Side-chain substitutions in an antibody Fv modelled against a Salmonella regulatory protein

The starting design is an antibody Fv set against a mostly helical site on a regulatory protein from Salmonella enterica.

Target: MGSKGANKSFDYNLIKILDAVILSGNAAMAAKKLGITPAAVSLALKRLQSYYPEELFSRGKGGLIPTAKAVDIHQNFSQVMKLVDDTFLCNSKKR

Starting Fv: VH: DVQLQQSGAELVRPGASVKLSCKASGYTFKTIRMHWVKQTPVHGLEWIGAIVPASGRAAYSQKFKGKATKTADKSSSTAYMELRSLTSEDSAVYYCTIAGFGDNSLAYWGQGTLVTVSS VL: DIVMTQSPKSMSMSVGERVTLSCKASENIDDYLSWYQQKPEQSPKLLIYGASTRHTGVPDRFTGSGSATDFTLTLSSVQAEDLADYYCGQSLDFPLTFGAGTKLELK

The predicted pose of the binder on its target:
Amino acid sequence: MGSKGANKSFDYNLIKILDAVILSGNAAMAAKKLGITPAAVSLALKRLQSYYPEELFSRGKGGLIPTAKAVDIHQNFSQVMKLVDDTFLCNSKKR
Amino acid sequence: DVQLQQSGAELVRPGASVKLSCKASGYTFKTIRMHWVKQTPVHGLEWIGAIVPASGRAAYSQKFKGKATKTADKSSSTAYMELRSLTSEDSAVYYCTIAGFGDNSLAYWGQGTLVTVSS
Amino acid sequence: DIVMTQSPKSMSMSVGERVTLSCKASENIDDYLSWYQQKPEQSPKLLIYGASTRHTGVPDRFTGSGSATDFTLTLSSVQAEDLADYYCGQSLDFPLTFGAGTKLELK
């Protein structure tokens, strides 16, 4: 049994959305940080959920609460973001 | 039962650094943001920042950028905060605390660590 | 930063009296408001979150109310054990910010 969305093209912008939600603790604060609406954050999280059979979020005050699975995904995404940043910084004179 | 056990009081000289610890138990350490709060009689409660232990991602109050650095060790369920270039203004009680999901209401607090910077 | 203003700075009360503490936010924070109790030589304890929801184990005599910018904590009948400092804090935006506190003393 493979995970849902295993063969789909992944929208890498979802990494930034998840990062903001995990760091701030709620969708409203994440939306402010990202300069988008809470509805847009909710839609992005729903798209992220489509890649995983495990529940990534549950309901609470402020909308969605990340589960342990979502935090694990965030940890891996953070390593990817670091690798991208390290690679870009090393190869870019525009930074 | 959620518990946050902080390191003991520190007496330090101006210009030095200190590393405070907060050992967590009773919950899944890596998944819950850890917050740090400073308390003084003059300024009351001041939020320093937060860290996600699983990723090491951290947020800082602008006032404490360059002063405070937060880290976490998942294997020991311990969060750390280093304060550098200490001055008398850094003398305070420092708390670690965790919030409930859904908002940042600070539900559980450590016992506090007194830092005294002597001239 | 969102500024939280508490009043009064202190008050002296007798056991059994009704106490009302005020907390005002400099901008709309909806109901992202918490109340904390801090007894001498202790860390703060969460009393109320979401403006009006009591945290587990908090006695019914503590009631939080308000929204947007104006919030109150009401103690319907003060007990000797309620001697403490009381702080409000907003949880809507970083940096998290707190009021200067209200000291409750028993005469």

Structures and rankings here all come from predictions of the interface, and no affinity has been measured. Antibody residues carry H: or L: and are numbered sequentially along each chain; unprefixed residues are the target's.

CDR-H1 lies against A68, V71 and D72, while CDR-H2 covers I22 and L23 and reaches D19, H74 and Q75. CDR-H3 meets S24 and the strand residues I65 and P66, and CDR-L3 rests on S24, M29 and K32. Each mutant is compared with the template, the best design so far.

1. H:S55N alters a CDR-H2 serine that hydrogen-bonds to H74 and lies against Q75. The mutant ranks worse. No reliable binding mode emerges, so crowding by the larger amide is only a guess.

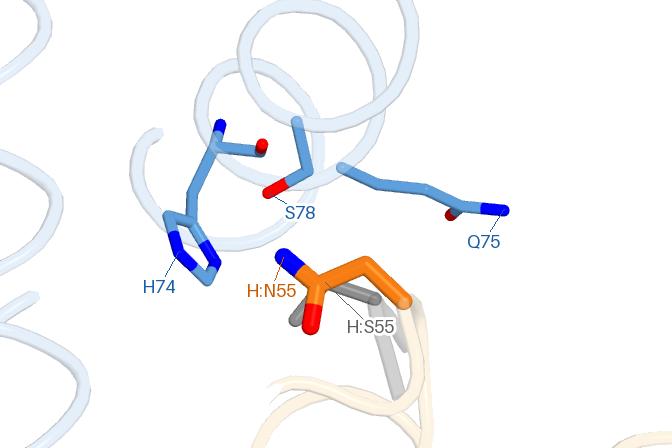
H:S55N overlaid on the template's pose near H74, Q75 and S78, with the old side chain gray, the new orange and target residues blue. The close-ups each come from a single predicted structure, whose polar contacts are dashed; some don't hold up in repeat predictions, and the text doesn't count them.

2. H:T31I replaces a CDR-H1 threonine touching A68 and V71. It ranks better and becomes the template. Isoleucine meets P66 and V71, a nonpolar patch that probably prefers hydrocarbon to a hydroxyl. H:R33 gains a hydrogen bond to the S24 backbone, although the H:K30 salt bridge to D72 lapses.

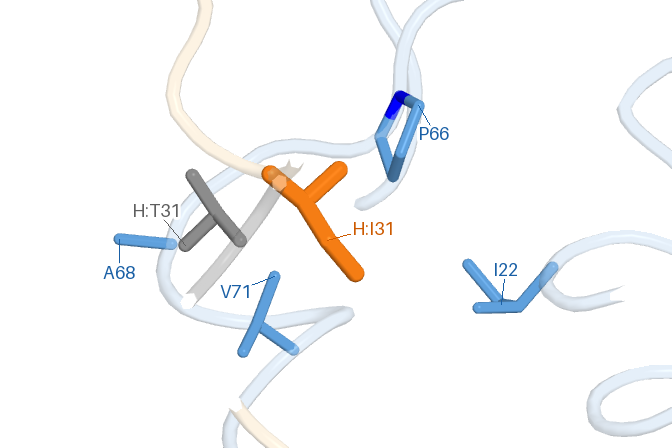
H:T31I with I22, P66, A68 and V71.

3. H:F101Y and H:D103Y come together in CDR-H3, where the phenylalanine rests on G25 and P66 and the aspartate grazes G62. The pair ranks better and is kept. H:Y101 adds I22, H:Y103 lies against K61 and G62, and the salt bridge to D72 returns. Broader packing plausibly helps, but neither substitution can be credited alone.

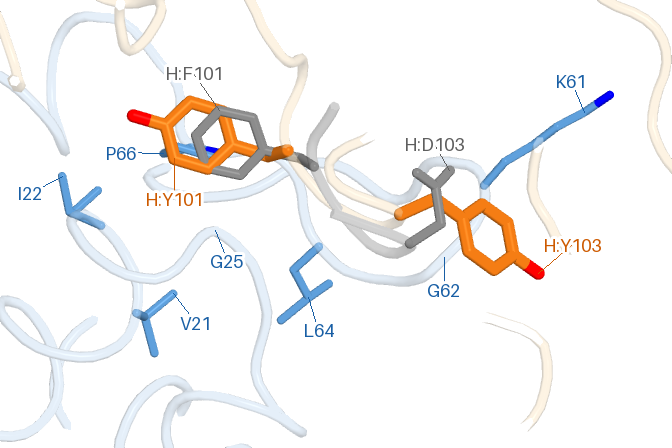
H:F101Y and H:D103Y with V21, I22, G25, K61, G62, L64 and P66.

4. H:S55G removes a side chain now resting on Q75. The ranking is essentially unchanged, and the template stays. Glycine only brushes Q75 and S78, suggesting that serine's contact contributes little here.

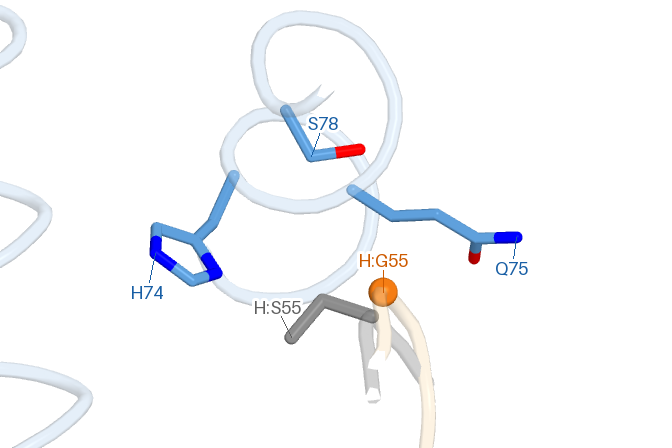
H:S55G with H74, Q75 and S78.

5. H:I32Y changes a CDR-H1 residue with no persistent target contact. This mutant ranks better and is carried forward. The tyrosine reaches I65, so its longer ring probably covers nonpolar surface that isoleucine could not.

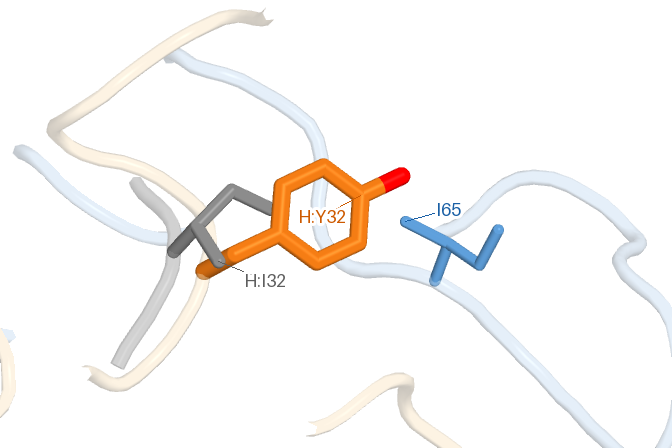
H:I32Y beside I65.

6. H:A54G trims a CDR-H2 alanine whose backbone hydrogen-bonds to Q75. The result ranks better, giving a new template. Glycine barely reaches V71 and Q75, H:S55 settles against H74, and CDR-H3 gives up some contact with G25 and G62. These contacts do not explain the gain, though a smaller, more flexible residue may ease the loop's fit.

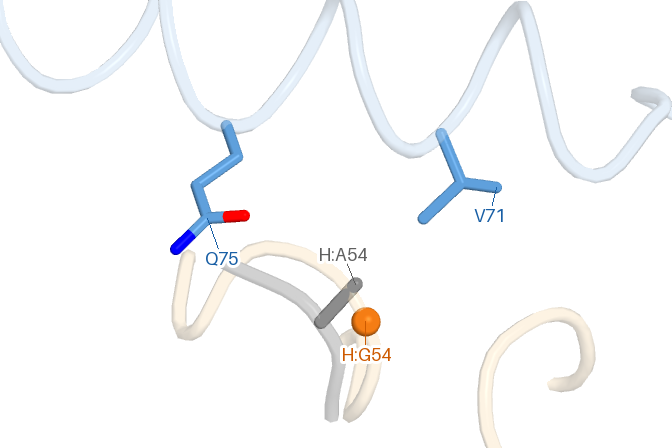
H:A54G with V71 and Q75.

7. H:G54R replaces that glycine, and L:L92R replaces a CDR-L3 leucine skimming A28, M29 and K32. Together they rank far worse. The Fv adopts a different pose, with H:R54 paired to D19 and L:R92 just reaching A68 and K69. Either long, charged side chain could have upset the original arrangement, and the new salt bridge evidently does not compensate.

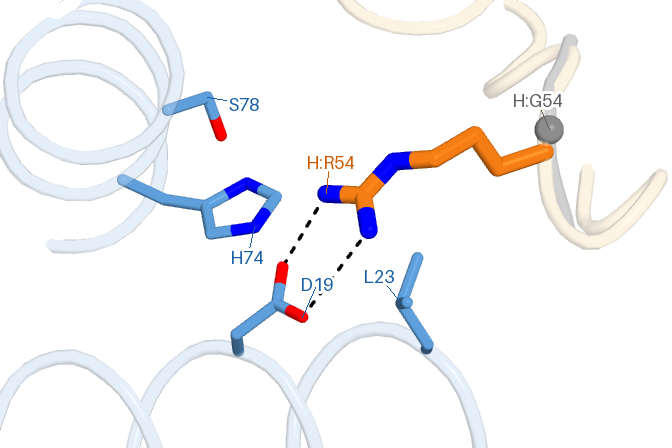
H:G54R with D19, L23, H74 and S78, the template laid onto the new pose.

8. H:I31T and H:Y101F restore two starting residues; in the template, the isoleucine touches T67 and A68, and the tyrosine spans I22, G25, I65 and P66. The mutant ranks far worse. Threonine meets V71, phenylalanine merely grazes K61, and H:R33 loses its bond to S24. CDR-H3 appears displaced, though either substitution could be responsible.

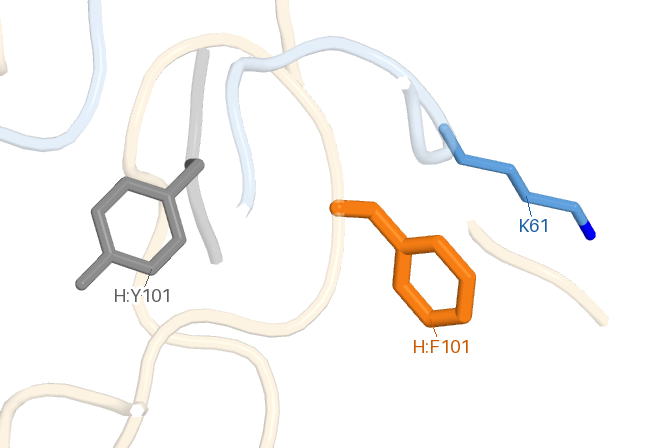
H:Y101F near K61, the template laid onto the new pose.

9. H:I31T again replaces the isoleucine on T67 and A68, now with L:S91I at a CDR-L3 serine that skims M29. This pair also ranks far worse. Threonine meets V71, while L:I91 only brushes N26 and M29. The H:R33 bond to S24, the H:G102 bond to G25 and the H:Y101 contact with I22 disappear. Poorer packing at H:31 and crowding at L:91 are both possible causes.

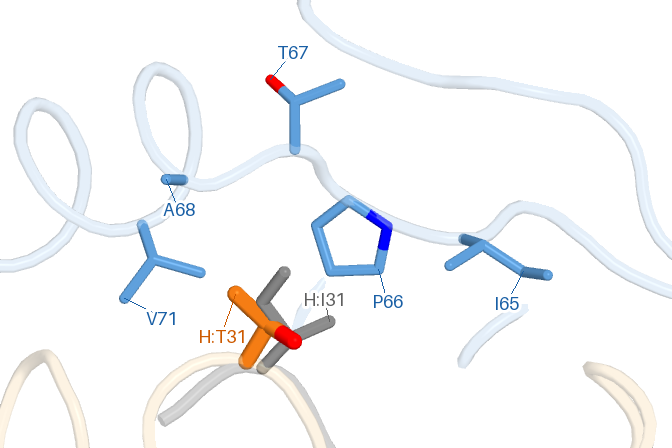
H:I31T with I65, P66, T67, A68 and V71.

10. H:Y101F alone removes the hydroxyl from the ring spanning I22, G25, I65 and P66. It ranks worse. Phenylalanine loses I22 but keeps the rest, so tyrosine's advantage seems to be reach, as no hydrogen bond is evident. The smaller drop than in mutant 8 suggests that H:I31T added to that loss.

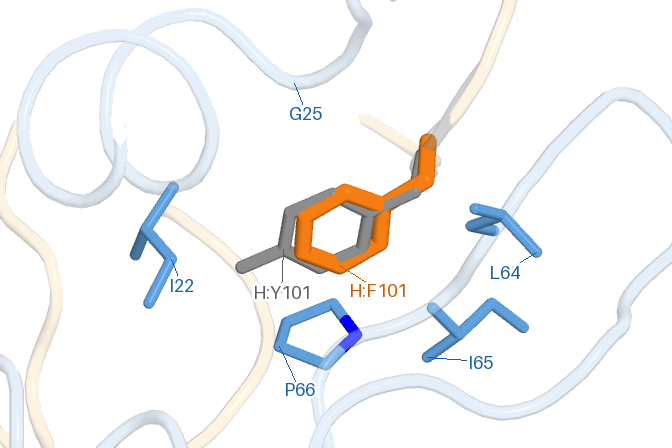
H:Y101F with I22, G25, L64, I65 and P66.

11. H:G102Y puts a ring on a CDR-H3 glycine whose backbone hydrogen-bonds to N26 and to the main chain of G25. The mutant ranks worse. Tyrosine lies against G60 and K61 instead, those bonds vanish, and H:Y101 leaves I22. A bulky side chain probably prevents the close approach that backbone pairing needs.

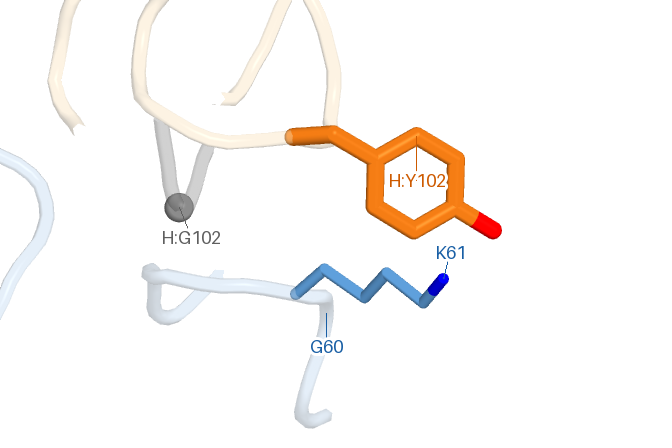
H:G102Y with G60 and K61, the template laid onto the new pose.

12. H:G102F replaces the same glycine bonded to G25 and N26, and ranks far worse. Phenylalanine rests on K61, and H:Y101 leaves both I22 and G25, despite new hydrogen bonds from H:Y103 and L:Y32 to the K61 and G62 backbone. Both rings thus seem to shift the loop toward K61, away from its more favorable seat.

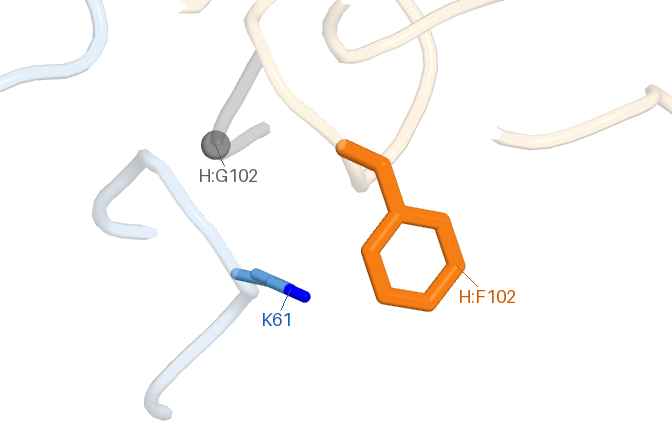
H:G102F beside K61, the template laid onto the new pose.

13. H:T28D adds a charge at a CDR-H1 position lacking any steady target contact. The ranking holds about level, and the template is retained. H:Y103 regains G62, but the aspartate finds no partner, which probably explains its neutrality.

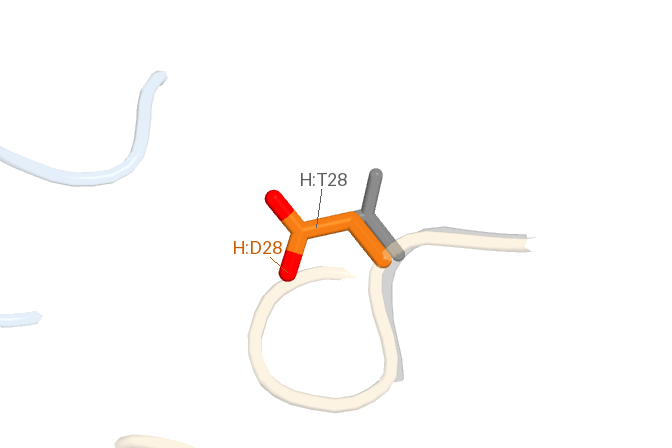
H:T28D, with no target residue close enough to draw.

14. H:V52F enlarges a CDR-H2 valine seated on I22, L23 and H74, while L:L92F enlarges the leucine skimming A28, M29 and K32. The combination ranks far worse. H:F52 meets I22, P66 and V71, and L:F92 meets K32. H:A59 leaves L23, H:I31 leaves A68, and the salt bridge to D72 breaks. The valine's niche may be too small for a ring, although L:L92F could share the blame.

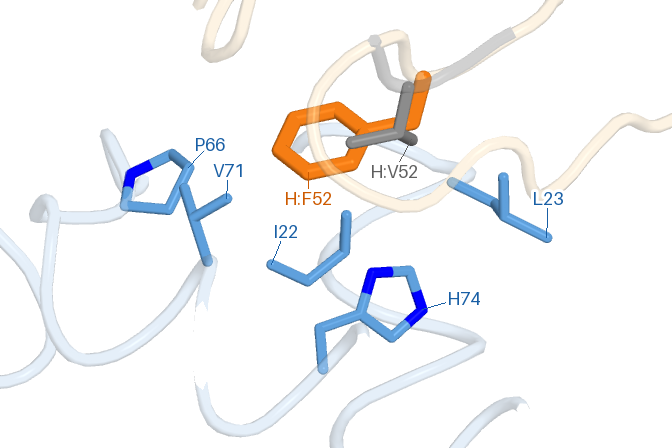
H:V52F with I22, L23, P66, V71 and H74.

15. H:Y32L and L:S91L replace a tyrosine now only lightly touching I65 and the serine skimming M29. The mutant ranks far worse. H:L32 has no lasting contact, L:L91 brushes N26 and M29, and H:Y101 loses I22, G25 and P66. As in mutant 9, a larger L:91 accompanies a disturbed CDR-H3, but it is never tested alone.

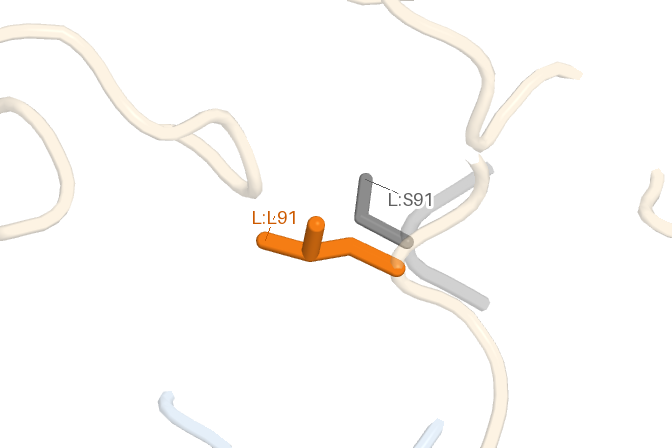
L:S91L, with no target residue close enough to draw.

16. H:S55E changes the serine that, in this template, hydrogen-bonds to H74 and rests on H74 and Q75. It ranks far worse. Glutamate only grazes Q75 and S78, and H:R57 leaves L23. Since glycine is tolerated and neutral asparagine is not, size is the likeliest problem, with charge perhaps adding to it.

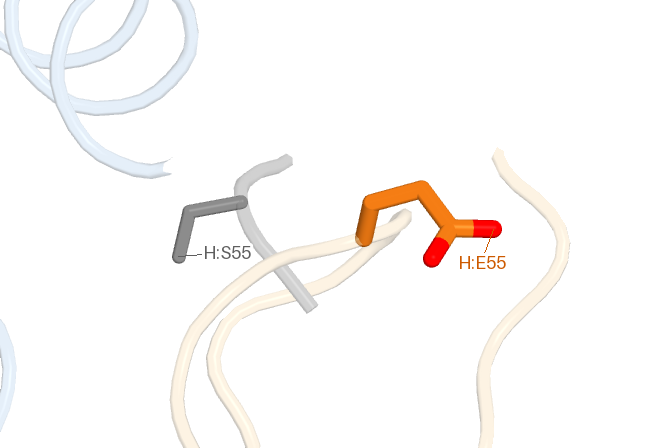
H:S55E, with the template laid onto the new pose and no target residue close enough to draw.

The best design is mutant 6, carrying H:T31I, H:I32Y, H:A54G, H:F101Y and H:D103Y. It ranks far better than the start, and its interface is predicted with confidence.

Final Fv: VH: DVQLQQSGAELVRPGASVKLSCKASGYTFKIYRMHWVKQTPVHGLEWIGAIVPGSGRAAYSQKFKGKATKTADKSSSTAYMELRSLTSEDSAVYYCTIAGYGYNSLAYWGQGTLVTVSS VL: DIVMTQSPKSMSMSVGERVTLSCKASENIDDYLSWYQQKPEQSPKLLIYGASTRHTGVPDRFTGSGSATDFTLTLSSVQAEDLADYYCGQSLDFPLTFGAGTKLELK

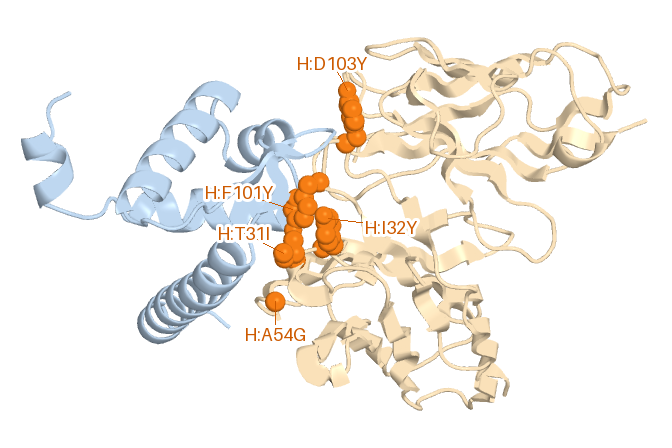
The final complex, with the target pale blue, the Fv pale orange and side chains that differ from the start as orange spheres.

For this target, the predictions favor nonpolar and aromatic cover of I22 and the stretch from I65 to A68: isoleucine at H:31 and tyrosines at H:32 and H:101. Tyrosine at H:103 is compatible, though its own contribution is unproven. H:V52 and H:A59 cover L23, joined by L:F94.

The loop around G25 appears to want close backbone contact, provided by glycine at H:102 alongside hydrogen bonds from H:R33 and H:N104 to S24. Beside H74 and Q75, small residues fare best: glycine at H:54 and serine or glycine at H:55. Salt bridges from H:K30 to D72, H:R57 to D19 and L:E27 to K32 line the modelled interface, but these residues are never varied.

The predictions disfavor rings at H:102 and larger polar side chains at H:55. Added bulk or charge at H:52, H:54, L:91 and L:92 also warrants caution, although that evidence comes only from paired substitutions.